Side-chain preferences of a minibinder against a DUF2922 domain-containing protein

The binder covered an exposed strand of the target, a DUF2922 domain-containing protein from Bacillota, together with the largely hydrophobic surface between that strand, a helix and the adjoining loops. All structures and binding outcomes described here were predicted, and none was measured.

Target sequence: MAQVLQLTFANIAGSTMTININDPKPNLTEAEVNAAMQTIIDQAVFSKDGFLFNVKKSARIVERNVTAIELIS

Starting 75-residue minibinder: DFEITLGLASFRIRRDRNTYTVYVTLKGRQYRIEFIFDDDDDDDDDDEDEARERARLRRMARLALALVRIFNMPD

In silico complex, binder last:
């Protein structure tokens, strides 16, 4: 079962940056994710047109699940 | 492709349009971190600064390693 942690940031101009972390470790807490997003901002690595991506916009885990549908004859 | 080694980790960064894929190799395992920038128009700007871009890619690699340690390693 494959999971991707998606962290989305915005800058003051409205542009976004998304970071995909493939196959994150299990049992991540909201606090761990929030702290990691703040660390990303504090590093001040990314900007566009001179505006830093320093607004936490969203965090989500995306996973694929398959459920078989029983067919009745 | 941009390749760099920082201490015990090595990195390969590939750019596809507005997506940078960072492959982090650490302790014999490879991890993939993607950085996706929302860009409504193509980045076809001729104003290139290779030294600045390389510095940005090095910082991206360091951040990718930090993320691997936080999210992909139990310790």
């Amino acid at each position: 079962m494959a999971q991707v942690l998606q962290l989305t940031f915005a800058n003051i101009a409205g542009s976004t940056m998304t970071i995909n972390i493939n196959d994150p470790k299990p049992n991540l807490t909201e606090a761990e994710v929030n702290a990691a997003m703040q660390t990303i901002i504090d590093q001040a690595v990314f900007s566009k047109d001179g505006f830093l991506f320093n607004v936490k916009k969203s965090a989500r885990i995306v996973e694929r699940n398959v459920t078989a549908i029983e067919l009745i004859s | 492709d941009f390749e760099i080694t920082l201490g015990l980790a090595s990195f390969r960064i590939r750019r596809d349009r507005n997506t940078y894929t960072v492959y982090v190799t650490l302790k014999g395992r490879q991890y993939r971190i993607e950085f996706i920038f929302d860009d409504d128009d193509d980045d076809d700007d001729d104003d290139e600064d290779e030294a600045r871009e390389r510095a940005r890619l090095r910082r991206m690699a360091r951040l990718a390693l930090a993320l691997v340690r936080i999210f992909n390693m139990p310790d």

Initially, the binder's fourth strand and following loop (positions 32 to 38) ran alongside target residues T16 to N22, while its helix lay across the neighbouring hydrophobic surface. Each step applied several swaps to the template, meaning the best binder so far, and swaps were carried forward only where stated.

(1) E34R+L63F+I70K+F71H had a strongly negative predicted effect. The template's F71 had nestled among target L5, L7, I21, L28, V33 and A36, whereas the variant could not be placed reliably. A more polar histidine probably suited that pocket poorly, although any of the swaps could have contributed.

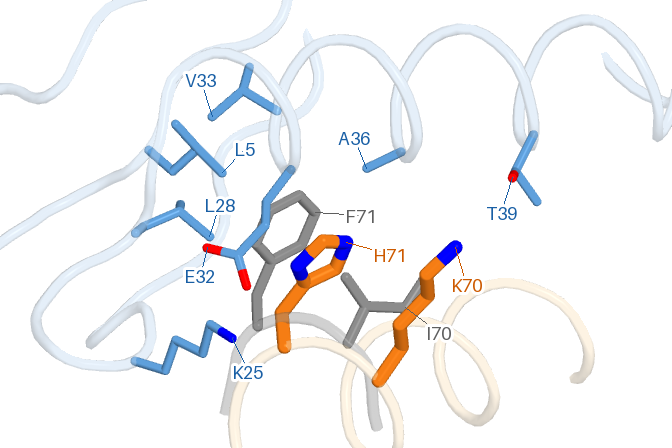
F71H and I70K near target L5, K25, L28, V33 and A36, with old side chains gray, new ones orange and target residues blue. Each close-up shows one of several predicted models, with close polar atoms joined by dashes; some don't hold up in repeat predictions, and the text doesn't count them.

(2) For F35D+I36L+M60R+L63Y, the predicted effect was also strongly negative. Binder F35, M60 and L63 had all rested against target F46, and no convincing complex remained. Placing charges beside this nonpolar ring was a plausible cause.

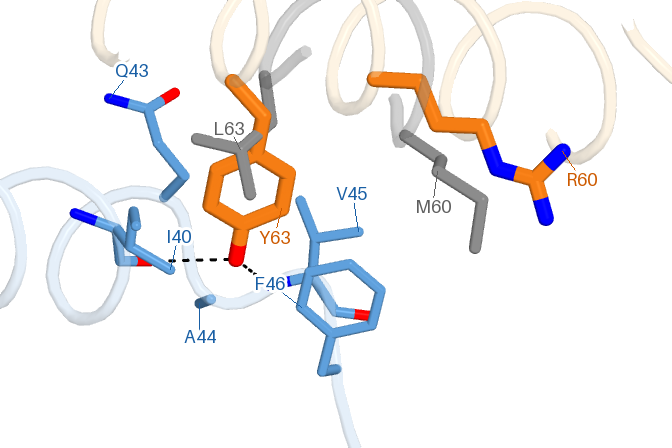
L63Y and M60R beside target I40, Q43, V45 and F46.

(3) I33V+E34Q+F37D+D40G was predicted to be neutral. Binder V33 and Q34 still reached target I21 and N20, respectively. Binder position 37 traded its packing against target M17, F46 and F53 for a salt bridge to target K48. That bridge, with new contacts to target M17 and T18, may have offset the lost ring.

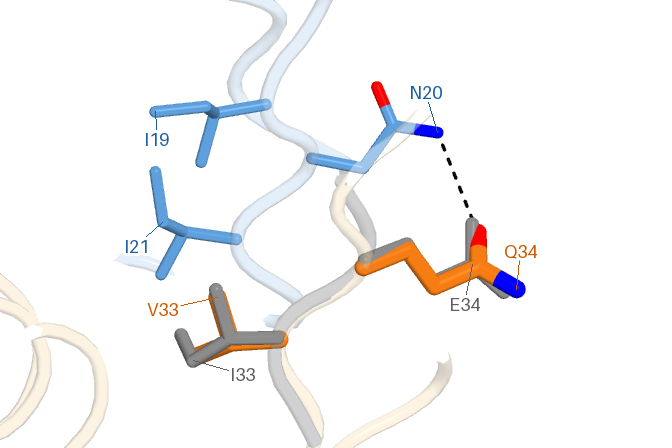
E34Q and I33V with target I19, N20 and I21.

(4) The predicted effect of R32T+I36T+D38Y+L67F was negative. Binder positions 36, 38 and 67 kept their partners, and T32 formed a backbone hydrogen bond with target N22. Some packing against target N20 and N22 disappeared, but the contacts did not clearly explain the decline.

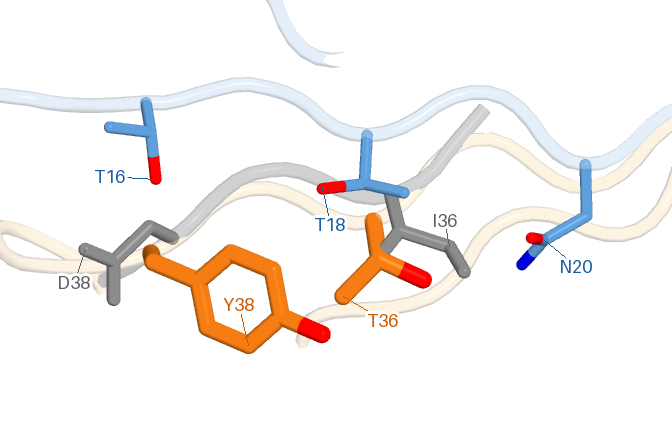
D38Y and I36T along target T16, T18 and N20.

(5) E34L+D38L+L63F+F71M produced a large negative predicted effect. Binder M71 retained target L5, I21 and L28 but lost L7, V33 and A36, suggesting that a flexible chain filled the pocket less completely than a ring. Binder L34 also lacked the side-chain hydrogen bond to target N20, and binder F63 no longer reached target I40.

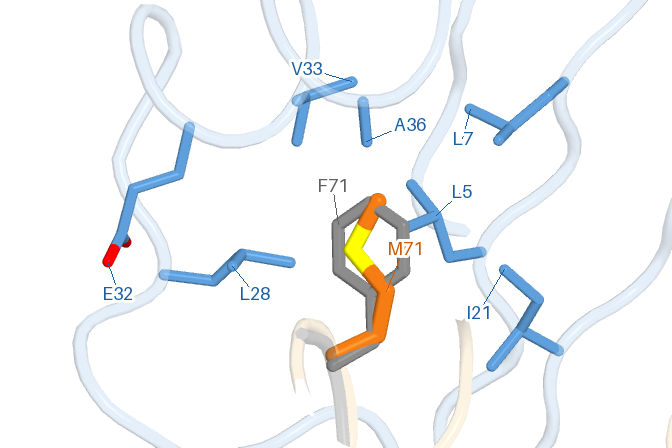
F71M among target L5, L7, I21, L28, V33 and A36.

(6) With F37L+M60I+A66R, the prediction hardly moved. The binder's smaller L37 only grazed target M17, F46 and F53, its I60 stayed against target F46, and its R66 reached target T39. As in step 3, the ring at position 37 appeared replaceable.

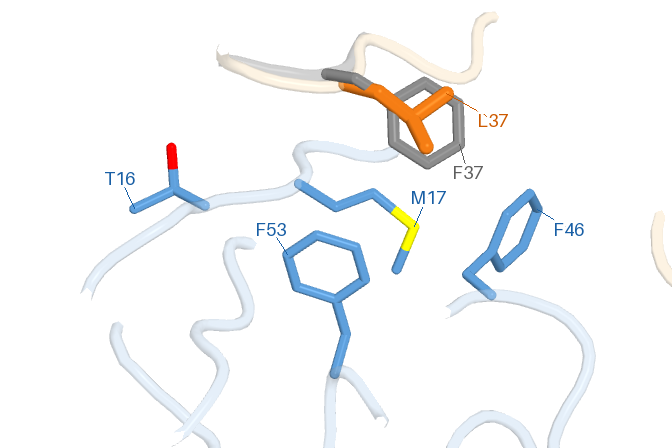
F37L near target T16, M17, F46 and F53.

(7) I33M+D39A+P74A had a neutral predicted effect. Binder M33 preserved the hydrophobic contact with target I21, and position 74 remained without a steady partner. Binder A39 gave up the salt bridge to target K48, which therefore seemed dispensable.

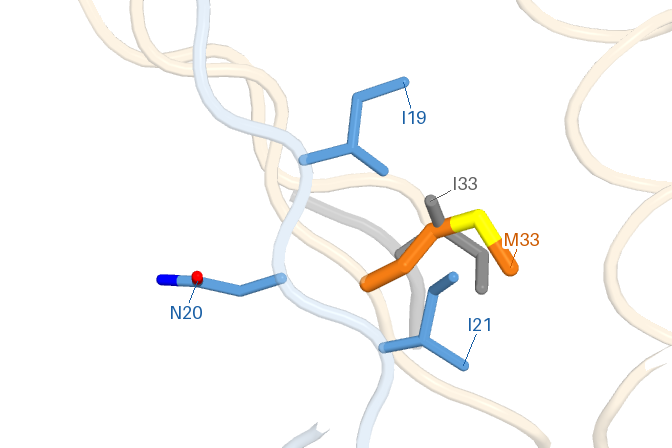
I33M beside target I19, N20 and I21.

(8) Little change was predicted for I36S+L63S+I70V. Binder S36 kept the hydrogen bond to target T18, as expected for an interaction between backbones. Binder S63 lost target I40 but still touched F46 and hydrogen-bonded to Q43, perhaps in compensation. The binder's shorter V70 no longer packed against target A36.

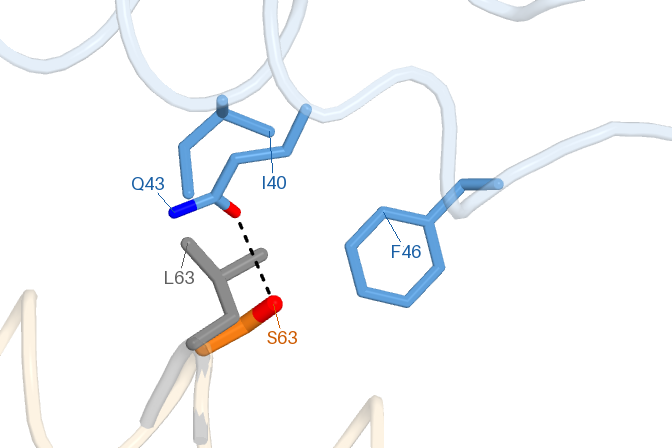
L63S with target I40, Q43 and F46.

(9) R59P+L67F+F71Y was negative in its predicted effect. Although binder F67 gained target L7 and I21, binder Y71 kept only target I21 and L28 and lost its backbone bond to target K25. The two rings may have crowded each other, and proline may have strained the binder's helix.

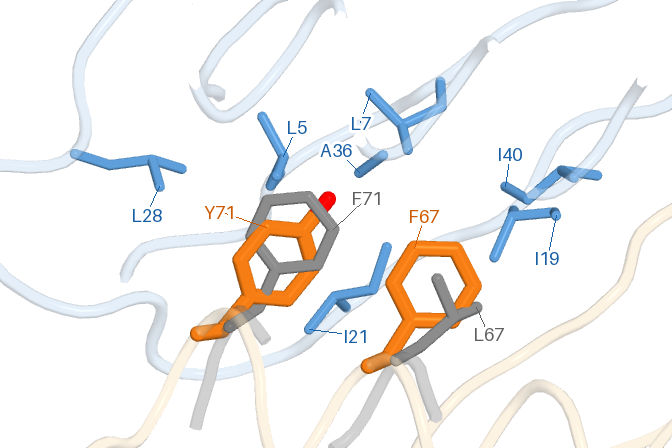
F71Y and L67F among target L7, I19, I21, L28 and I40.

(10) A negative predicted effect followed M60L+L63W+L67D+F71Y. Here binder Y71 kept all the contacts of phenylalanine, so tyrosine could evidently fit. Binder D67, however, scarcely met the target where leucine had packed against target I19 and I40. A charge on this hydrophobic patch was a likely contributor.

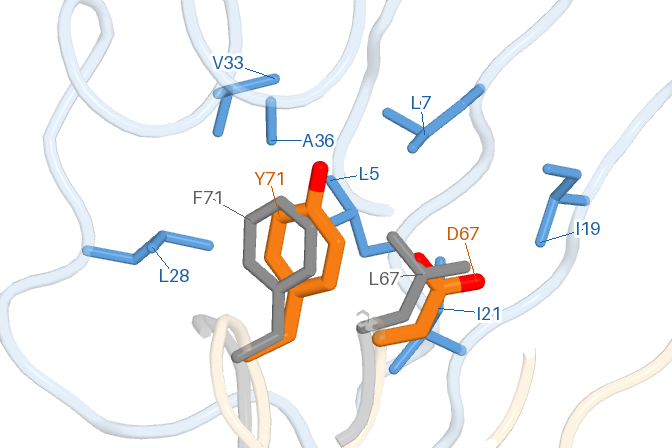
F71Y and L67D near target L5, L7, I19, I21 and L28.

(11) E34S+R59F+L63M+L67Y left the prediction essentially unchanged. Binder F59 and M63 both gained target Q43, while binder Y67 spread onto target L7, I21 and A36 and hydrogen-bonded to the A36 backbone. Binder S34 kept only its backbone bond to target N20. Broader contact thus brought no net predicted gain.

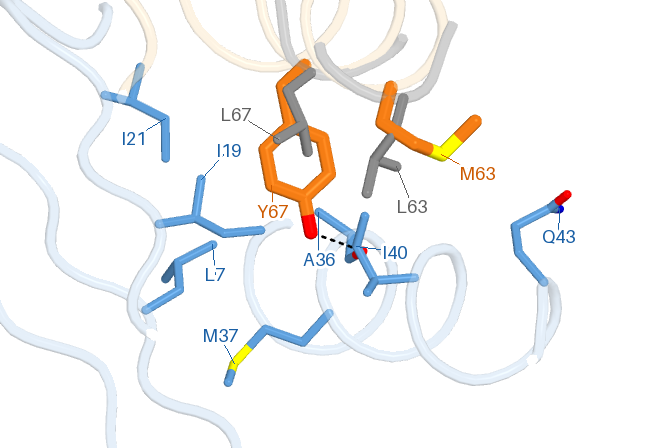
L67Y and L63M among target L7, I19, I21, A36, I40 and Q43.

(12) The predicted effect of E34Q+F37D+M60V+A66L was neutral. Binder Q34 preserved the hydrogen bonding to target N20, and binder D37 again exchanged hydrophobic packing for a salt bridge to target K48. On the binder's helix, V60 still met target F46 and L66 newly reached target Q43.

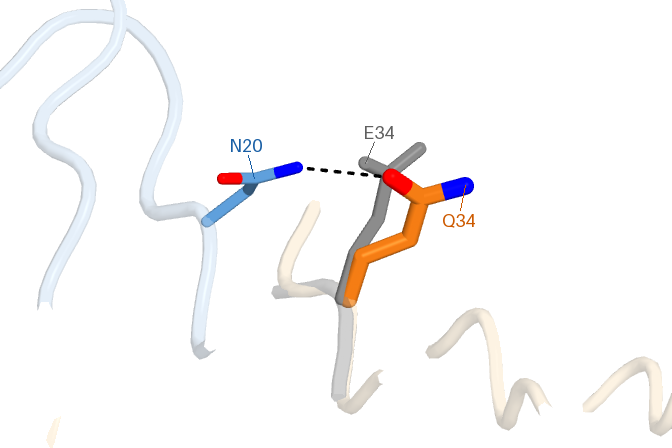
E34Q opposite target N20.

(13) For I33R+R56I+I70M, the predicted effect was strongly negative, and no dependable binding arrangement emerged. Binder I33 had lain against target I21 and binder I70 against target A36, whereas R56 of the binder had no steady partner. Since valine and methionine had been tolerated at position 33, the new charge there was a reasonable suspect.

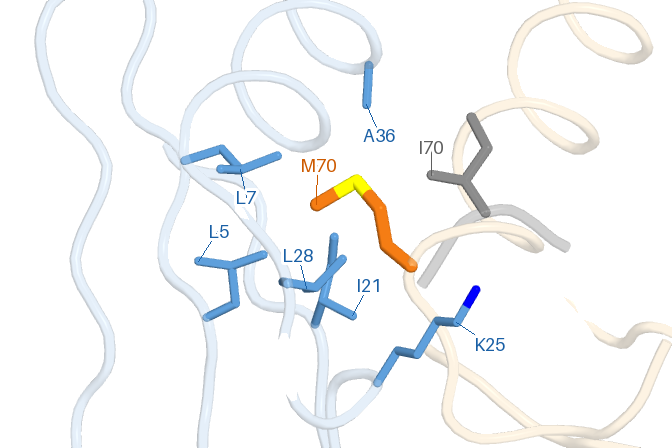
I70M near target I21, K25, L28 and A36.

(14) I33K+E34Q+R56Q+F71S gave a large negative predicted effect. The variant could not be positioned with confidence. Binder I33 and F71 had both covered target I21, and replacing them with a charged and a small polar side chain probably dismantled this hydrophobic cluster.

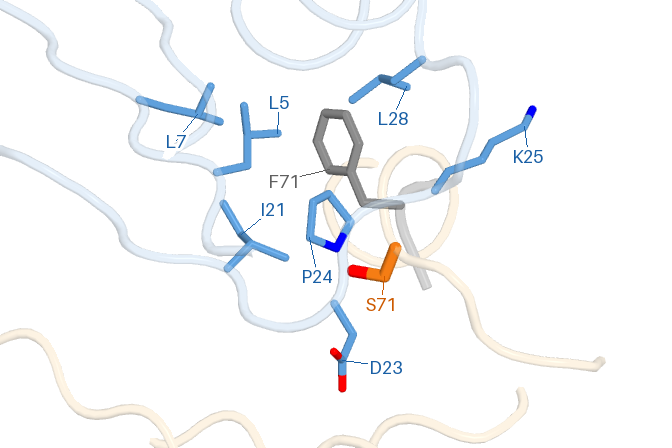
F71S with target L5, L7, I21, K25 and L28.

(15) E34Q+A66L+L67I had a positive predicted effect, and this variant became the template. Binder I67 added target I21 to the existing contacts with I19 and I40, while binder L63 and L66 both met target Q43. E34Q and A66L had appeared in the neutral step 12, which pointed toward a better fit for isoleucine, although the other swaps in that step prevented a clean attribution.

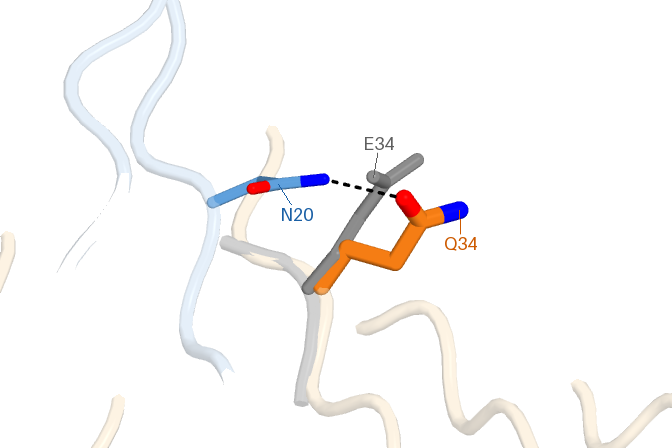
E34Q beside target N20.

(16) R32L+F35I+I36V+N72Y was predicted to be neutral relative to the new template. Binder I35 kept target I19 and F46 and added M17. Binder Y72 lay against target I21, N22 and P24 but lost the hydrogen bond to D23, and binder I33 no longer packed against target I21. Gains and losses may have cancelled.

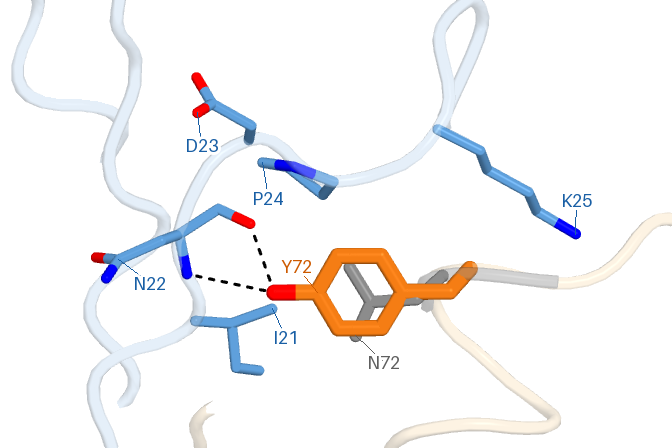
N72Y alongside target I21, N22, D23, P24 and K25.

(17) The predicted effect of R32L+D40G+M60V+M73L was positive, and these swaps were kept. Where arginine had only brushed the target, binder L32 packed against target N22 and bonded to its backbone. Binder V60 stayed on target F46, now joined by binder Y20, and binder R59 hydrogen-bonded to the backbone of target V45. Binder G40 and L73 made little or no contact. Longer strand pairing may have helped, but R32L, D40G and M60V had each appeared in neutral steps, so no single swap could be credited.

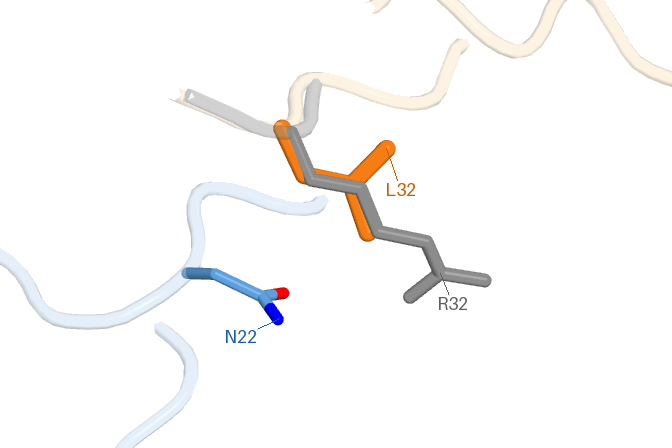
R32L opposite target N22.

The best design came from step 17 and carried R32L+E34Q+D40G+M60V+A66L+L67I+M73L. Relative to the start, the predicted effect was strongly positive, and the interface was modelled with confidence.

Final sequence: DFEITLGLASFRIRRDRNTYTVYVTLKGRQYLIQFIFDDGDDDDDDDEDEARERARLRRVARLALLIVRIFNLPD

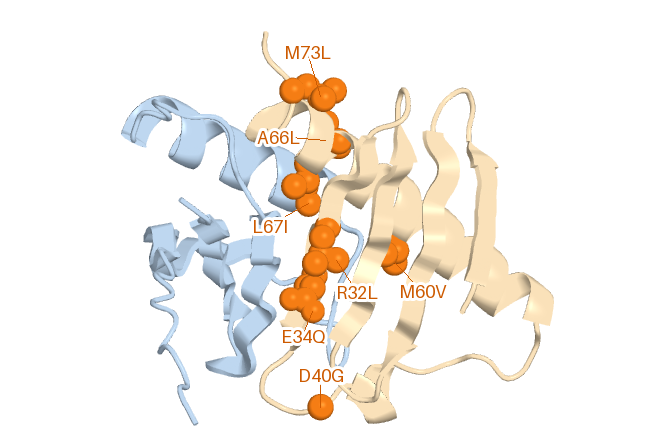
The whole final complex, with the target pale blue, the binder pale orange and side chains differing from the start as orange spheres.

Taken together, the predictions favored a binder that paired its backbone at positions 32, 34, 36 and 38 with target N22, N20, T18 and T16. Side chains at 32, 34 and 36 could vary, although both steps that replaced binder D38 fared worse. The intervening positions suited hydrophobic residues: isoleucine, valine or methionine at 33 against target I21, and phenylalanine or isoleucine at 35 against target I19 and F46. The binder's ring at 37 and salt bridge at 39 appeared optional.

On the binder's helix, the predictions favored phenylalanine at 71 in the pocket around target L5, L7, I21 and L28, isoleucine at 67 over target I19, I21 and I40, and aliphatic residues at 60, 63 and 66 near target F46 and Q43. Because swaps always came in groups, the features to avoid remained inferences: replacing binder F71, placing an aromatic ring at 63, or introducing charge at 33, 35, 60 or 67.